Mutating a nanobody against a DUF2958 domain-containing protein

The target was a DUF2958 domain-containing protein from Halarsenatibacter silvermanii, and the binder was a nanobody, numbered sequentially along its chain. All structures and effects on binding were computed by structure prediction, and none was measured.

Target: MQLLTGEMRERLPTPEEIREEDDPKALAKFFHPTSGWSWYATAFDPEREIFLGLVDGQFLEYGTFSLAELEKASGALGLGVERDRFFDPLPISKLREKLERGEHV

Starting nanobody: QVQLQESGGGLVQAGGSLRLSCAASGIDIRDYDAAWYRQTPGKQRERIAIIFIFGLPIYVDSVKGRFTISRDDAKNTMYLQMNSLIPEDTAVYYCNLIKFLIGSRETFWGRGTQVTVSS

The predicted pose of the binder on its target:
């Protein structure tokens, strides 16, 4: 599955474009079926091909993660990281609350 | 063998300033997000500032406006400028590099440097 489409490249802001936003929106979700990790992008740097967003792994951590790393993954059934095509964008503050309560997003 | 070495800590009076440095060897910091943490006895280590690969910094409220994180990728070094210090800033300060991988995180820590702010 293509993780970053041309439409998404046009739709995702750069990190600089959101630097002054206190509560940016999570605009995309990626998930790794076998590890249970998820990534929620608020921005994308097209020059470096690096996302900024929330990483839901051992902890909820706001940081960077690369498109190349996401694309390199191999899952247990040969499945890699997938894009959630049904993800509804929401502010990071609300996303954190839902994830901390174990709610589906 | 990756090593992160903090320096610049010490004793300072309230209202004073310190500049912490973290020199890295065995690793190229331009591939990592860089952060400063601090820890007081009996509490968990707290991230107080992070500067992302593309240079954007974020701070916790308690240090915002007083502390400045920076990175000099050419010198393989990160910094924390601490101004207007208060006794509550007394802690061991740790530098940290982090990169997210699939299902894991690659992270490295310094050994820590003590900062003591007297009233």
């Amino acid at each position: 599955m293509q993780l970053l489409t041309g439409e998404m490249r046009e739709r995702l802001p750069t990190p600089e474009e959101i630097r002054e936003e206190d509560d940016p929106k999570a605009l995309a979700k990626f998930f790794h079926p076998t590890s249970g990790w998820s990534w929620y992008a608020t921005a994308f740097d097209p020059e470096r091909e690096i996302f900024l967003g929330l990483v839901d792994g051992q902890f909820l951590e706001y940081g960077t993660f690369s498109l190349a790393e996401l694309e390199k993954a191999s899952g247990a059934l040969g499945l890699g990281v997938e894009r959630d095509r049904f993800f509804d964008p929401l502010p990071i503050s609300k996303l954190r609350e839902k994830l901390e309560r174990g709610e589906h997003v | 063998q990756v090593q992160l070495q903090e320096s610049g800590g010490g004793l300072v009076q309230a209202g004073g300033s310190l500049r912490l440095s973290c020199a890295a060897s065995g690793i190229d910091i331009r591939d990592y997000d860089a952060a400063w943490y601090r820890q007081t006895p009996g509490k968990q280590r707290e991230r107080i500032a992070i500067i992302f690969i593309f240079g954007l910094p974020i701070y916790v409220d308690s240090v915002k406006g007083r502390f400045t994180i920076s990175r000099d990728d050419a010198k393989n070094t990160m910094y924390l400028q601490m101004n207007s210090l208060i006794p509550e800033d007394t802690a061991v300060y740790y530098c940290n590099l982090i990169k997210f991988l699939i299902g894991s995180r690659e992270t490295f820590w310094g050994r820590g440097t003590q900062v003591t702010v007297s009233s």

The starting design lay across a set of target strands. From CDR2, Phe52, Ile53, Phe54 and Ile58 covered a patch including the target's Ile50, Leu52 and Tyr62, while Leu56 met its Arg19. Asp33 of CDR1 hydrogen-bonded to target Thr64, and framework Arg47 to the backbone of target Tyr62. From CDR3, Phe100 rested against target Val55 and Glu61, Ile102 reached toward target Trp39, and Arg105 formed a salt bridge with Glu61. This design was the first template, the running best from which each mutant was made and against which it was judged.

F52N replaced a CDR2 ring that lay over the target's Leu52, Tyr62, Gly63 and Thr64. The mutant underperformed the template in silico. Asn52 kept only Thr64, and the binder's Phe54 let go of Leu52. New contacts elsewhere, including a salt bridge from Arg47 to target Glu61, did not compensate. A small polar amide probably covered this largely nonpolar surface poorly.

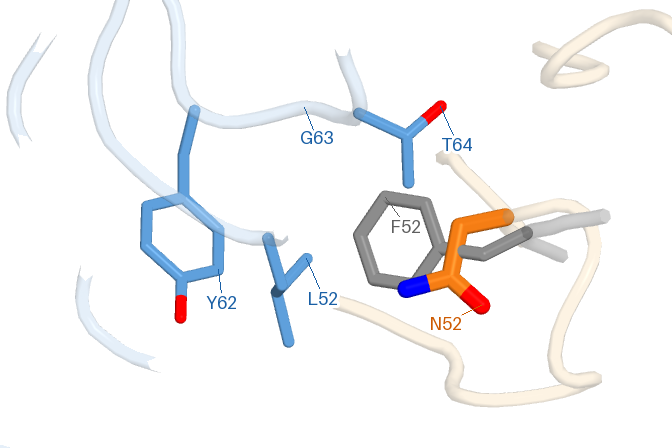
F52N beside target Leu52, Tyr62, Gly63 and Thr64, with the old side chain gray, the new one orange and target residues blue. Only one of the repeated predictions is pictured each time, with dashes for its possible hydrogen bonds; the text follows the consensus of the predictions, so the two can differ.

I53V trimmed a CDR2 side chain that touched target Ile50. In silico, it made no appreciable difference. Val53 still reached Ile50, so the extra carbon of isoleucine seemed dispensable.

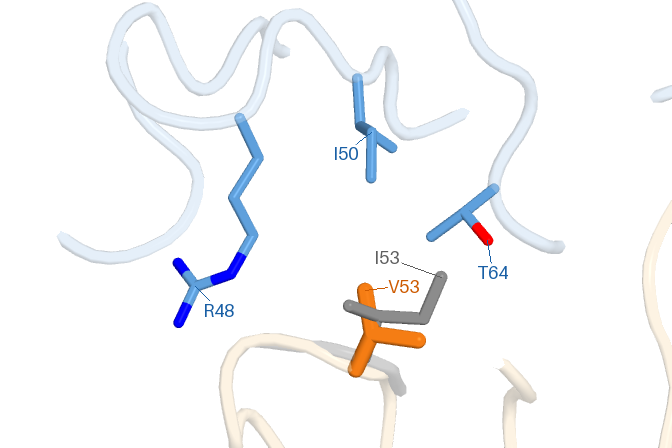
I53V with target Arg48, Ile50 and Thr64.

I53M and F54Q were combined, changing the contact with target Ile50 and the neighboring ring, which met target Pro15, Leu52 and Thr64. The pair performed on a par with the template. Met53 touched Ile50 and Thr64, and Gln54 touched Pro15 and Ile50. Binder residues 30 and 53 gained backbone hydrogen bonds with target Arg48, while Phe52 lost Thr64. Gains and losses may have canceled.

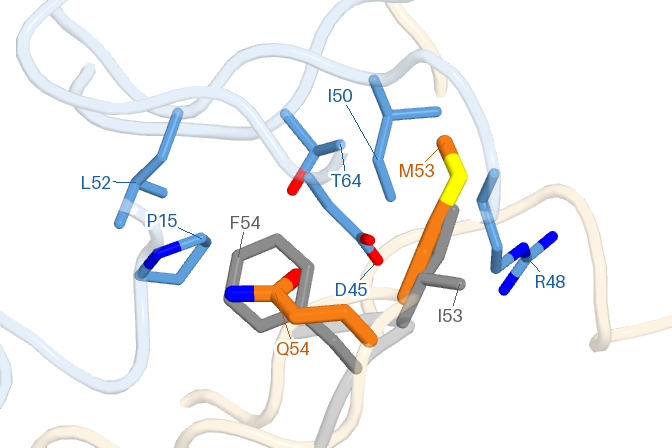
I53M and F54Q among target Pro15, Arg48, Ile50, Leu52 and Thr64.

F100L removed the CDR3 ring resting against target Val55 and Glu61. Predicted performance held steady. Leu100 retained Val55 alone, the binder's Asp33 lost its hydrogen bond to the Thr64 backbone, and Ile102 lost target His32. A nonpolar contact with Val55 was apparently enough here.

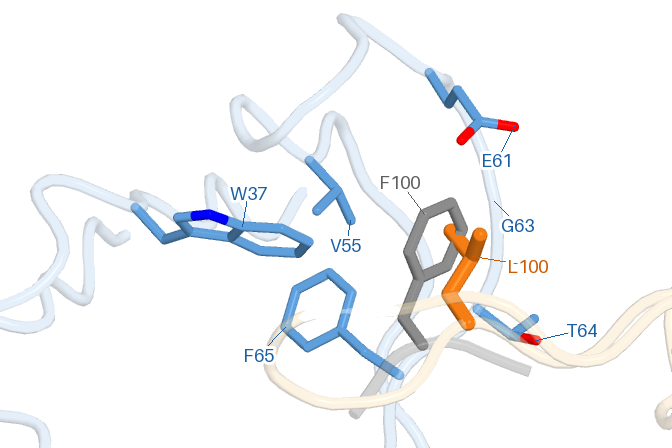
F100L near target Trp37, Val55 and Glu61.

I102D put an acid in place of a CDR3 side chain surrounded by target His32, Trp39, Glu69, Leu70, Ala73 and Val81. The template outperformed this mutant in silico. Asp102 touched only Ala73. A carboxylate is costly to bury and could be repelled by Glu69, which probably made it a poor substitute.

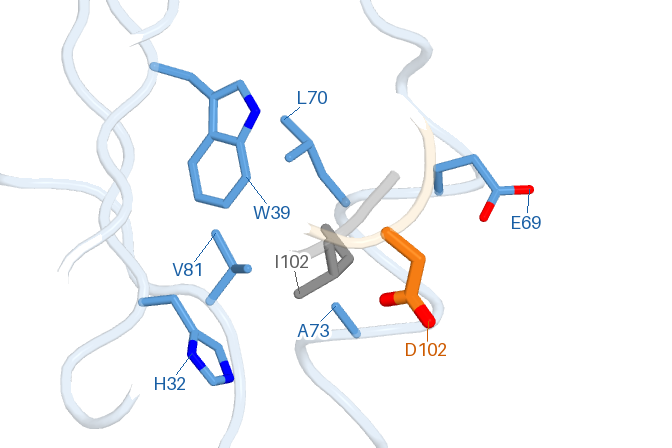
I102D with target His32, Trp39, Glu69, Leu70, Ala73 and Val81.

I53V returned, this time with G103M. The binder's Ile53 had touched target Ile50, while Gly103 in CDR3 only grazed Ser35, Trp37 and Trp39. This mutant outperformed the template in silico and replaced it, carrying both mutations forward. Met103 settled against target His32, Trp37 and Trp39. Ile102 gave up His32 but gained a backbone hydrogen bond with Glu69, and Val53 made only faint contact with Arg48 and Ile50. Since I53V alone had been neutral, the gain likely came from giving position 103 a nonpolar side chain to lay against the tryptophans.

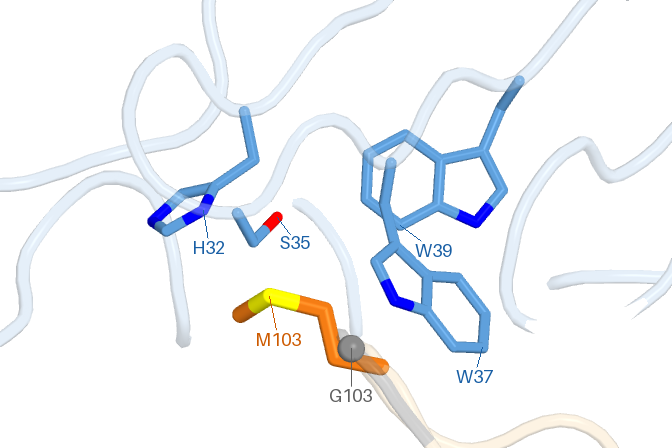
G103M beside target His32, Ser35, Trp37 and Trp39.

V53E and L101N changed a valine lightly touching target Arg48 and Ile50 and a CDR3 leucine leaning on target Glu69. Together they underperformed by a wide margin in silico. Glu53 contacted Arg48 and Ile50, though without a salt bridge, and Asn101 scarcely reached Glu69. The binder's Ile102 lost Glu69, hydrogen bond included, and Met103 traded Trp39 for Ser35. A loosened CDR3, a charge beside nonpolar Ile50, or both could have been responsible.

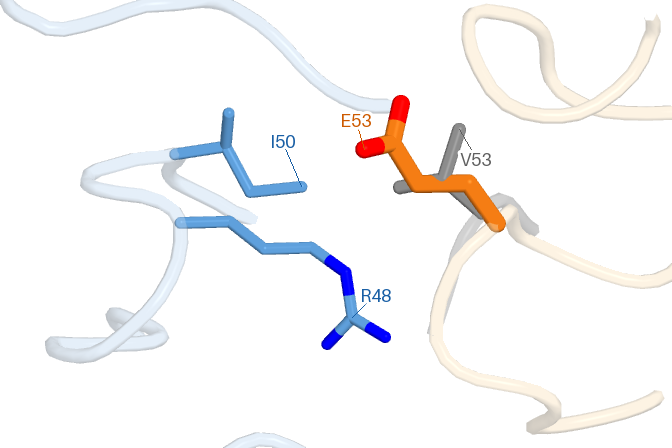
V53E next to target Arg48 and Ile50.

I102G removed the side chain that contacted target Trp39, Glu69, Leu70 and Ala73, at a residue that also made the backbone hydrogen bond with Glu69. In silico the mutant outperformed the template, and it became the new one. Gly102 only skimmed the surface, but the binder's Phe100 now reached target Trp37 and Met103 reached Ser74. With methionine next door, less bulk at 102 may have let the loop seat better. The earlier aspartate had added charge, and in a loop that lacked Met103.

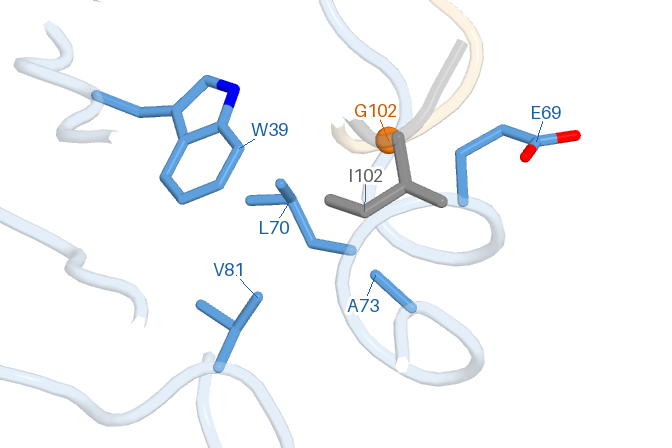
I102G with target Trp39, Glu69, Leu70, Ala73 and Val81.

D33A and F100R altered the binder's hydrogen-bonding partner for target Thr64 and its ring against Trp37, Val55 and Glu61. The result was a severe underperformance in silico. The complex could not be modeled reliably, so no new contacts could be read. Losing the hydrogen bonds or pushing a charge toward Val55 might each have been harmful, and the pair could not be separated.

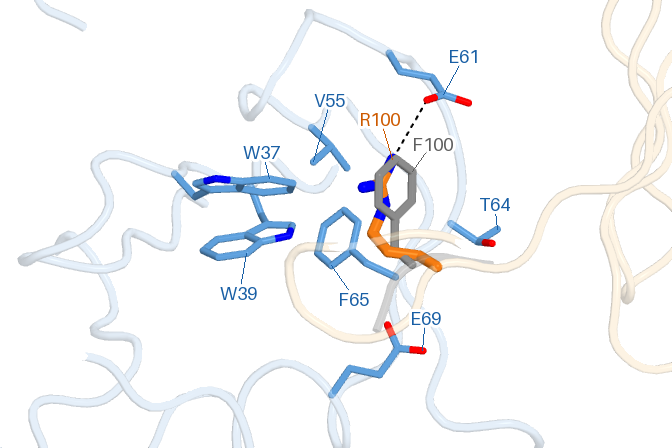
F100R near target Trp37, Val55, Glu61 and Thr64.

F54Y and R105Y introduced tyrosines in place of the ring on target Pro15, Leu52 and Thr64 and the arginine that touched Phe59 and paired with Glu61. The mutant fell far short of the template in silico. Tyr54 kept the old contacts, while Tyr105 met Trp37, Gln58 and Phe59 with no salt bridge. The binder's Phe100 lost Trp37, and Arg47 paired with Glu61. Tyr105 may have crowded Phe100, or the hydroxyl of Tyr54 may have been poorly accommodated, but the contacts did not account for so large a drop.

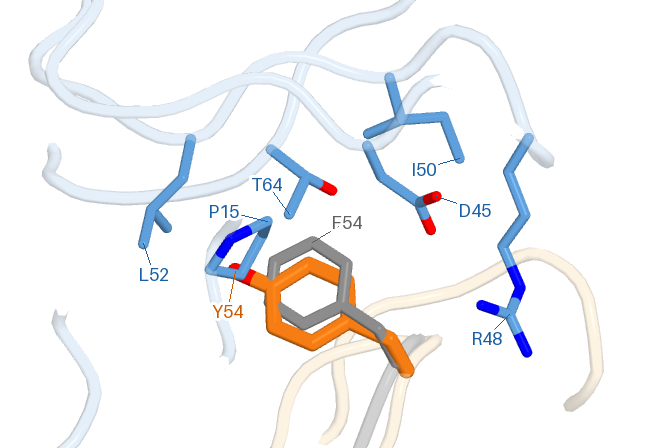
F54Y among target Pro15, Leu52 and Thr64.

M103A and R105A shortened two CDR3 residues, the methionine spanning target His32, Trp37, Trp39, Ala73 and Ser74, and the arginine at Phe59 and Glu61. Computed performance was essentially unchanged. Ala103 still met both tryptophans, and Ala105 just brushed Trp37. This suggested that a methyl group could suffice at 103 in this template, and that the salt bridge was expendable.

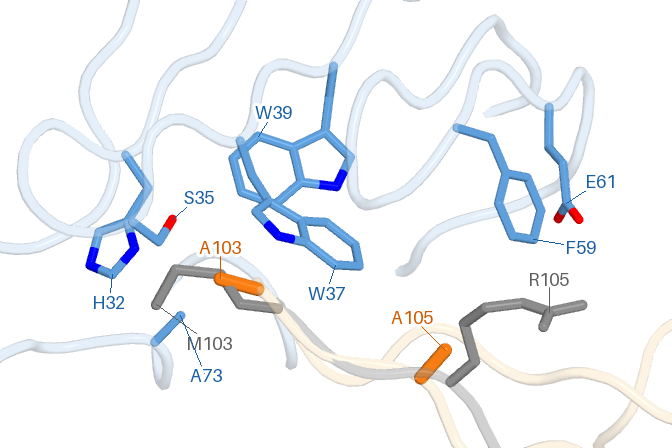
M103A and R105A with target Trp37, Trp39, Phe59 and Glu61.

M103I put a branched side chain in place of the same methionine, which stretched from the target's tryptophans to Ala73 and Ser74. It matched the template in silico. Ile103 touched His32, Ser35, Trp37 and Trp39, so the longer reach of methionine appeared unnecessary.

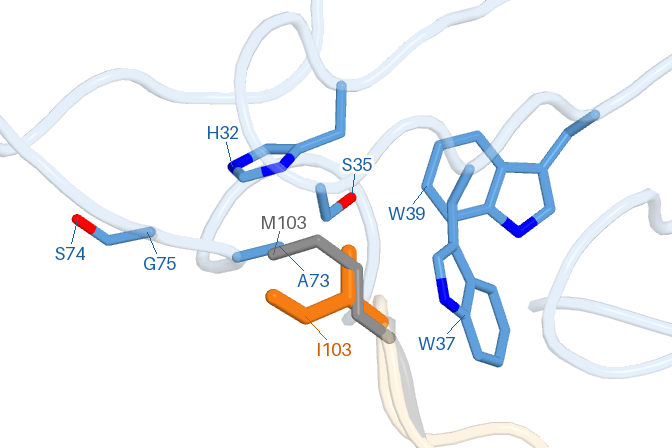
M103I against target His32, Ser35, Trp37 and Trp39.

R30S and M103L changed a CDR1 arginine with no lasting target contact and, again, the methionine on the tryptophans. This mutant neither outperformed nor underperformed in silico. Ser30 stayed clear of the target, and Leu103 made the same contacts as isoleucine had. The aromatic patch seemed to accept nonpolar side chains of several shapes.

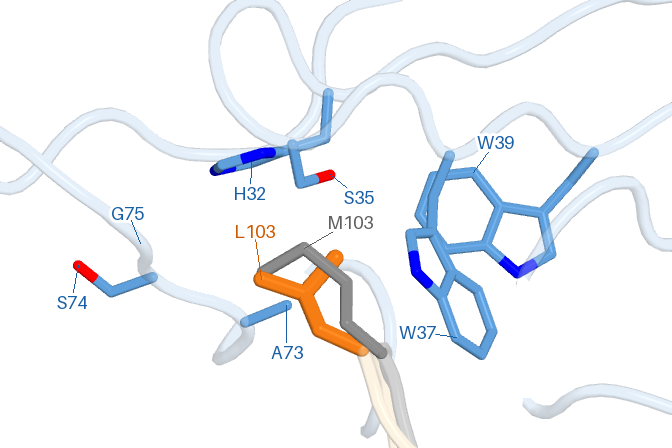
M103L against target His32, Ser35, Trp37 and Trp39.

I58L and R105S replaced the CDR2 isoleucine on target Tyr62 and the arginine at Phe59 and Glu61. The prediction stayed level with the template. Leu58 kept Tyr62, Ser105 had no stable contact, and the binder's Lys64 gained a salt bridge with target Asp22. Although that may have offset a loss, the bridge to Glu61 again looked optional.

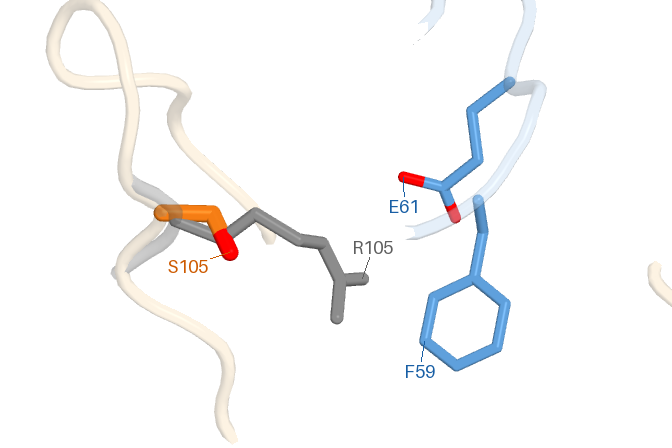
R105S near target Phe59 and Glu61.

P57G and G102A changed two residues at the fringe of contact, a CDR2 proline near target Arg19 and the glycine near Trp37, Trp39, Glu69 and Ala73. No clear change emerged in silico. Gly57 had no persistent partner. Ala102 touched Ala73 and restored the backbone hydrogen bond with Glu69, while Met103 lost Ser74. Position 102 apparently had room for a small, uncharged side chain.

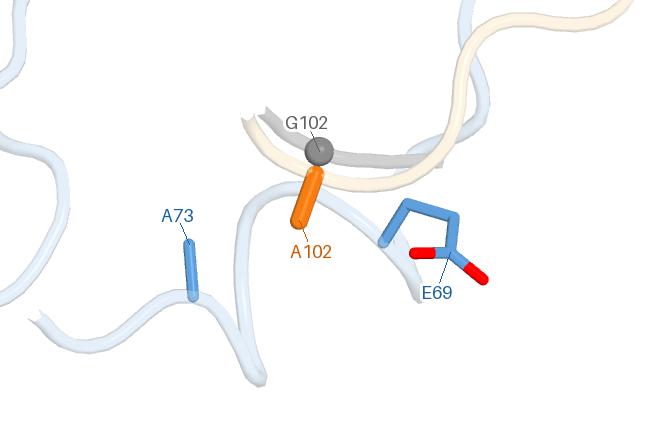
G102A beside target Glu69 and Ala73.

G55D and S104K added charges where a CDR2 glycine had grazed target Arg19 and a CDR3 serine had grazed Trp37. The mutant was comparable to the template in silico. Asp55 made a backbone hydrogen bond with Arg19, Lys104 remained peripheral, and the binder's Asp33 lost its bond to the Thr64 backbone. Both charges could probably stay in solvent.

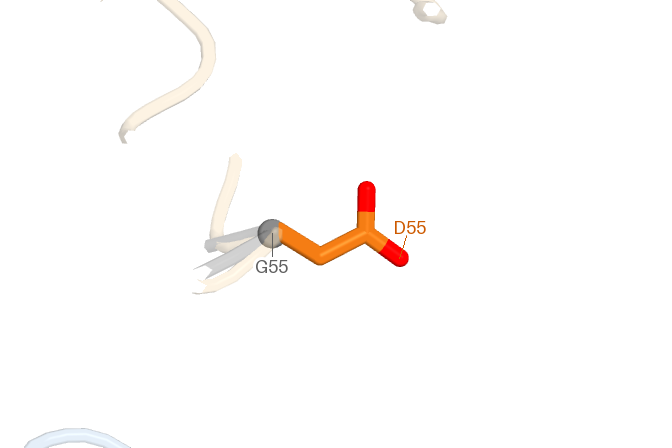
G55D, with no target residue close enough to be drawn.

F100L and S104L placed leucines where the binder's ring met target Trp37, Val55 and Glu61 and its serine brushed Trp37. Once more, computed performance hardly moved. Leu100 held only Val55, as before, and Leu104 made no closer contact than serine, suggesting that 104 had little surface to cover.

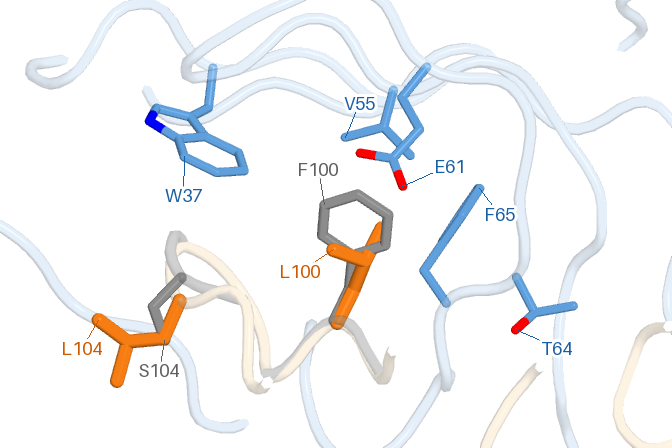
F100L and S104L with target Trp37, Val55 and Glu61.

F54M and I58L replaced the CDR2 ring on target Pro15, Leu52 and Thr64 and the isoleucine on Tyr62. The pair outperformed the template in silico, and both were kept. Met54 touched Pro15, Arg48 and Ile50, Leu58 stayed on Tyr62, and the binder's Val53 closed in on Ile50. A flexible, nonpolar chain may have fitted around Ile50 better than a rigid ring. I58L had been part of a neutral mutant, which hinted at F54M, but neither was tested alone.

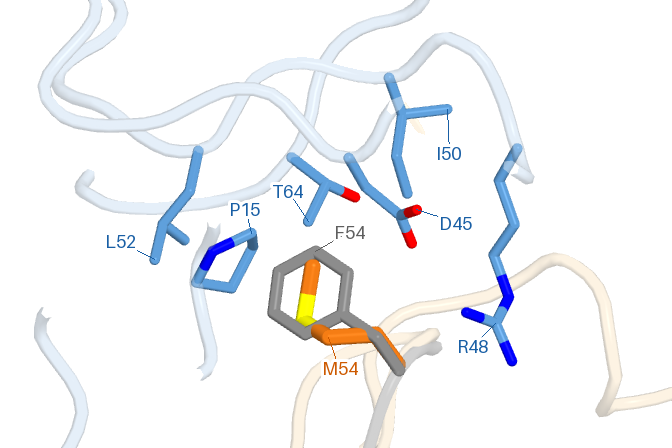
F54M among target Pro15, Arg48, Ile50, Leu52 and Thr64.

That mutant was the best design overall. It carried I53V, F54M, I58L, I102G and G103M, far outperformed the starting design in silico, and had a confidently predicted interface.

Final nanobody: QVQLQESGGGLVQAGGSLRLSCAASGIDIRDYDAAWYRQTPGKQRERIAIIFVMGLPLYVDSVKGRFTISRDDAKNTMYLQMNSLIPEDTAVYYCNLIKFLGMSRETFWGRGTQVTVSS

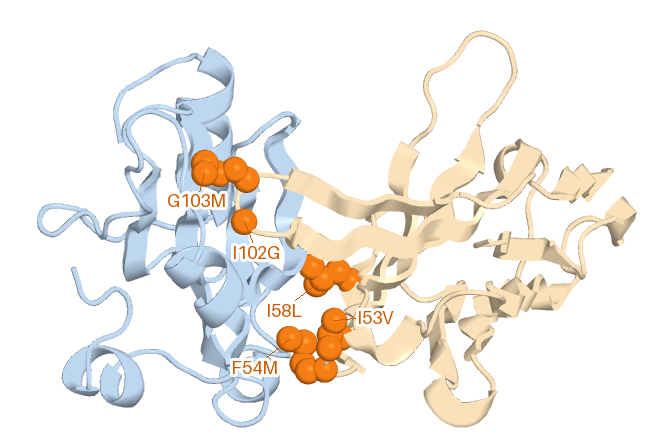
The final complex, with the target pale blue, the binder pale orange and side chains that differ from the start as orange spheres.

The predictions favored nonpolar coverage of two regions of this target. Over its Pro15, Ile50, Leu52 and Tyr62, they favored a binder with Phe52, a modest aliphatic residue at 53, and Met54 together with Leu58. At its Trp37 and Trp39, they favored a nonpolar side chain at binder position 103, where methionine, isoleucine, leucine and even alanine served, preceded by a small glycine or alanine at 102. Between these regions, phenylalanine or leucine at 100 covered target Val55, and Asp33 and Arg47 supplied hydrogen bonds to target Thr64 and Tyr62, though neither of those two was tested alone. Binder positions 30, 55, 57 and 104 tolerated the changes tried, and the salt bridge from 105 appeared dispensable.

The predictions disfavored asparagine at 52 and aspartate at 102, as well as the pairs V53E with L101N, D33A with F100R, and F54Y with R105Y. Overall, they favored keeping new charges at the rim and fitting the side chains in the interface to one another, even where that meant making one smaller.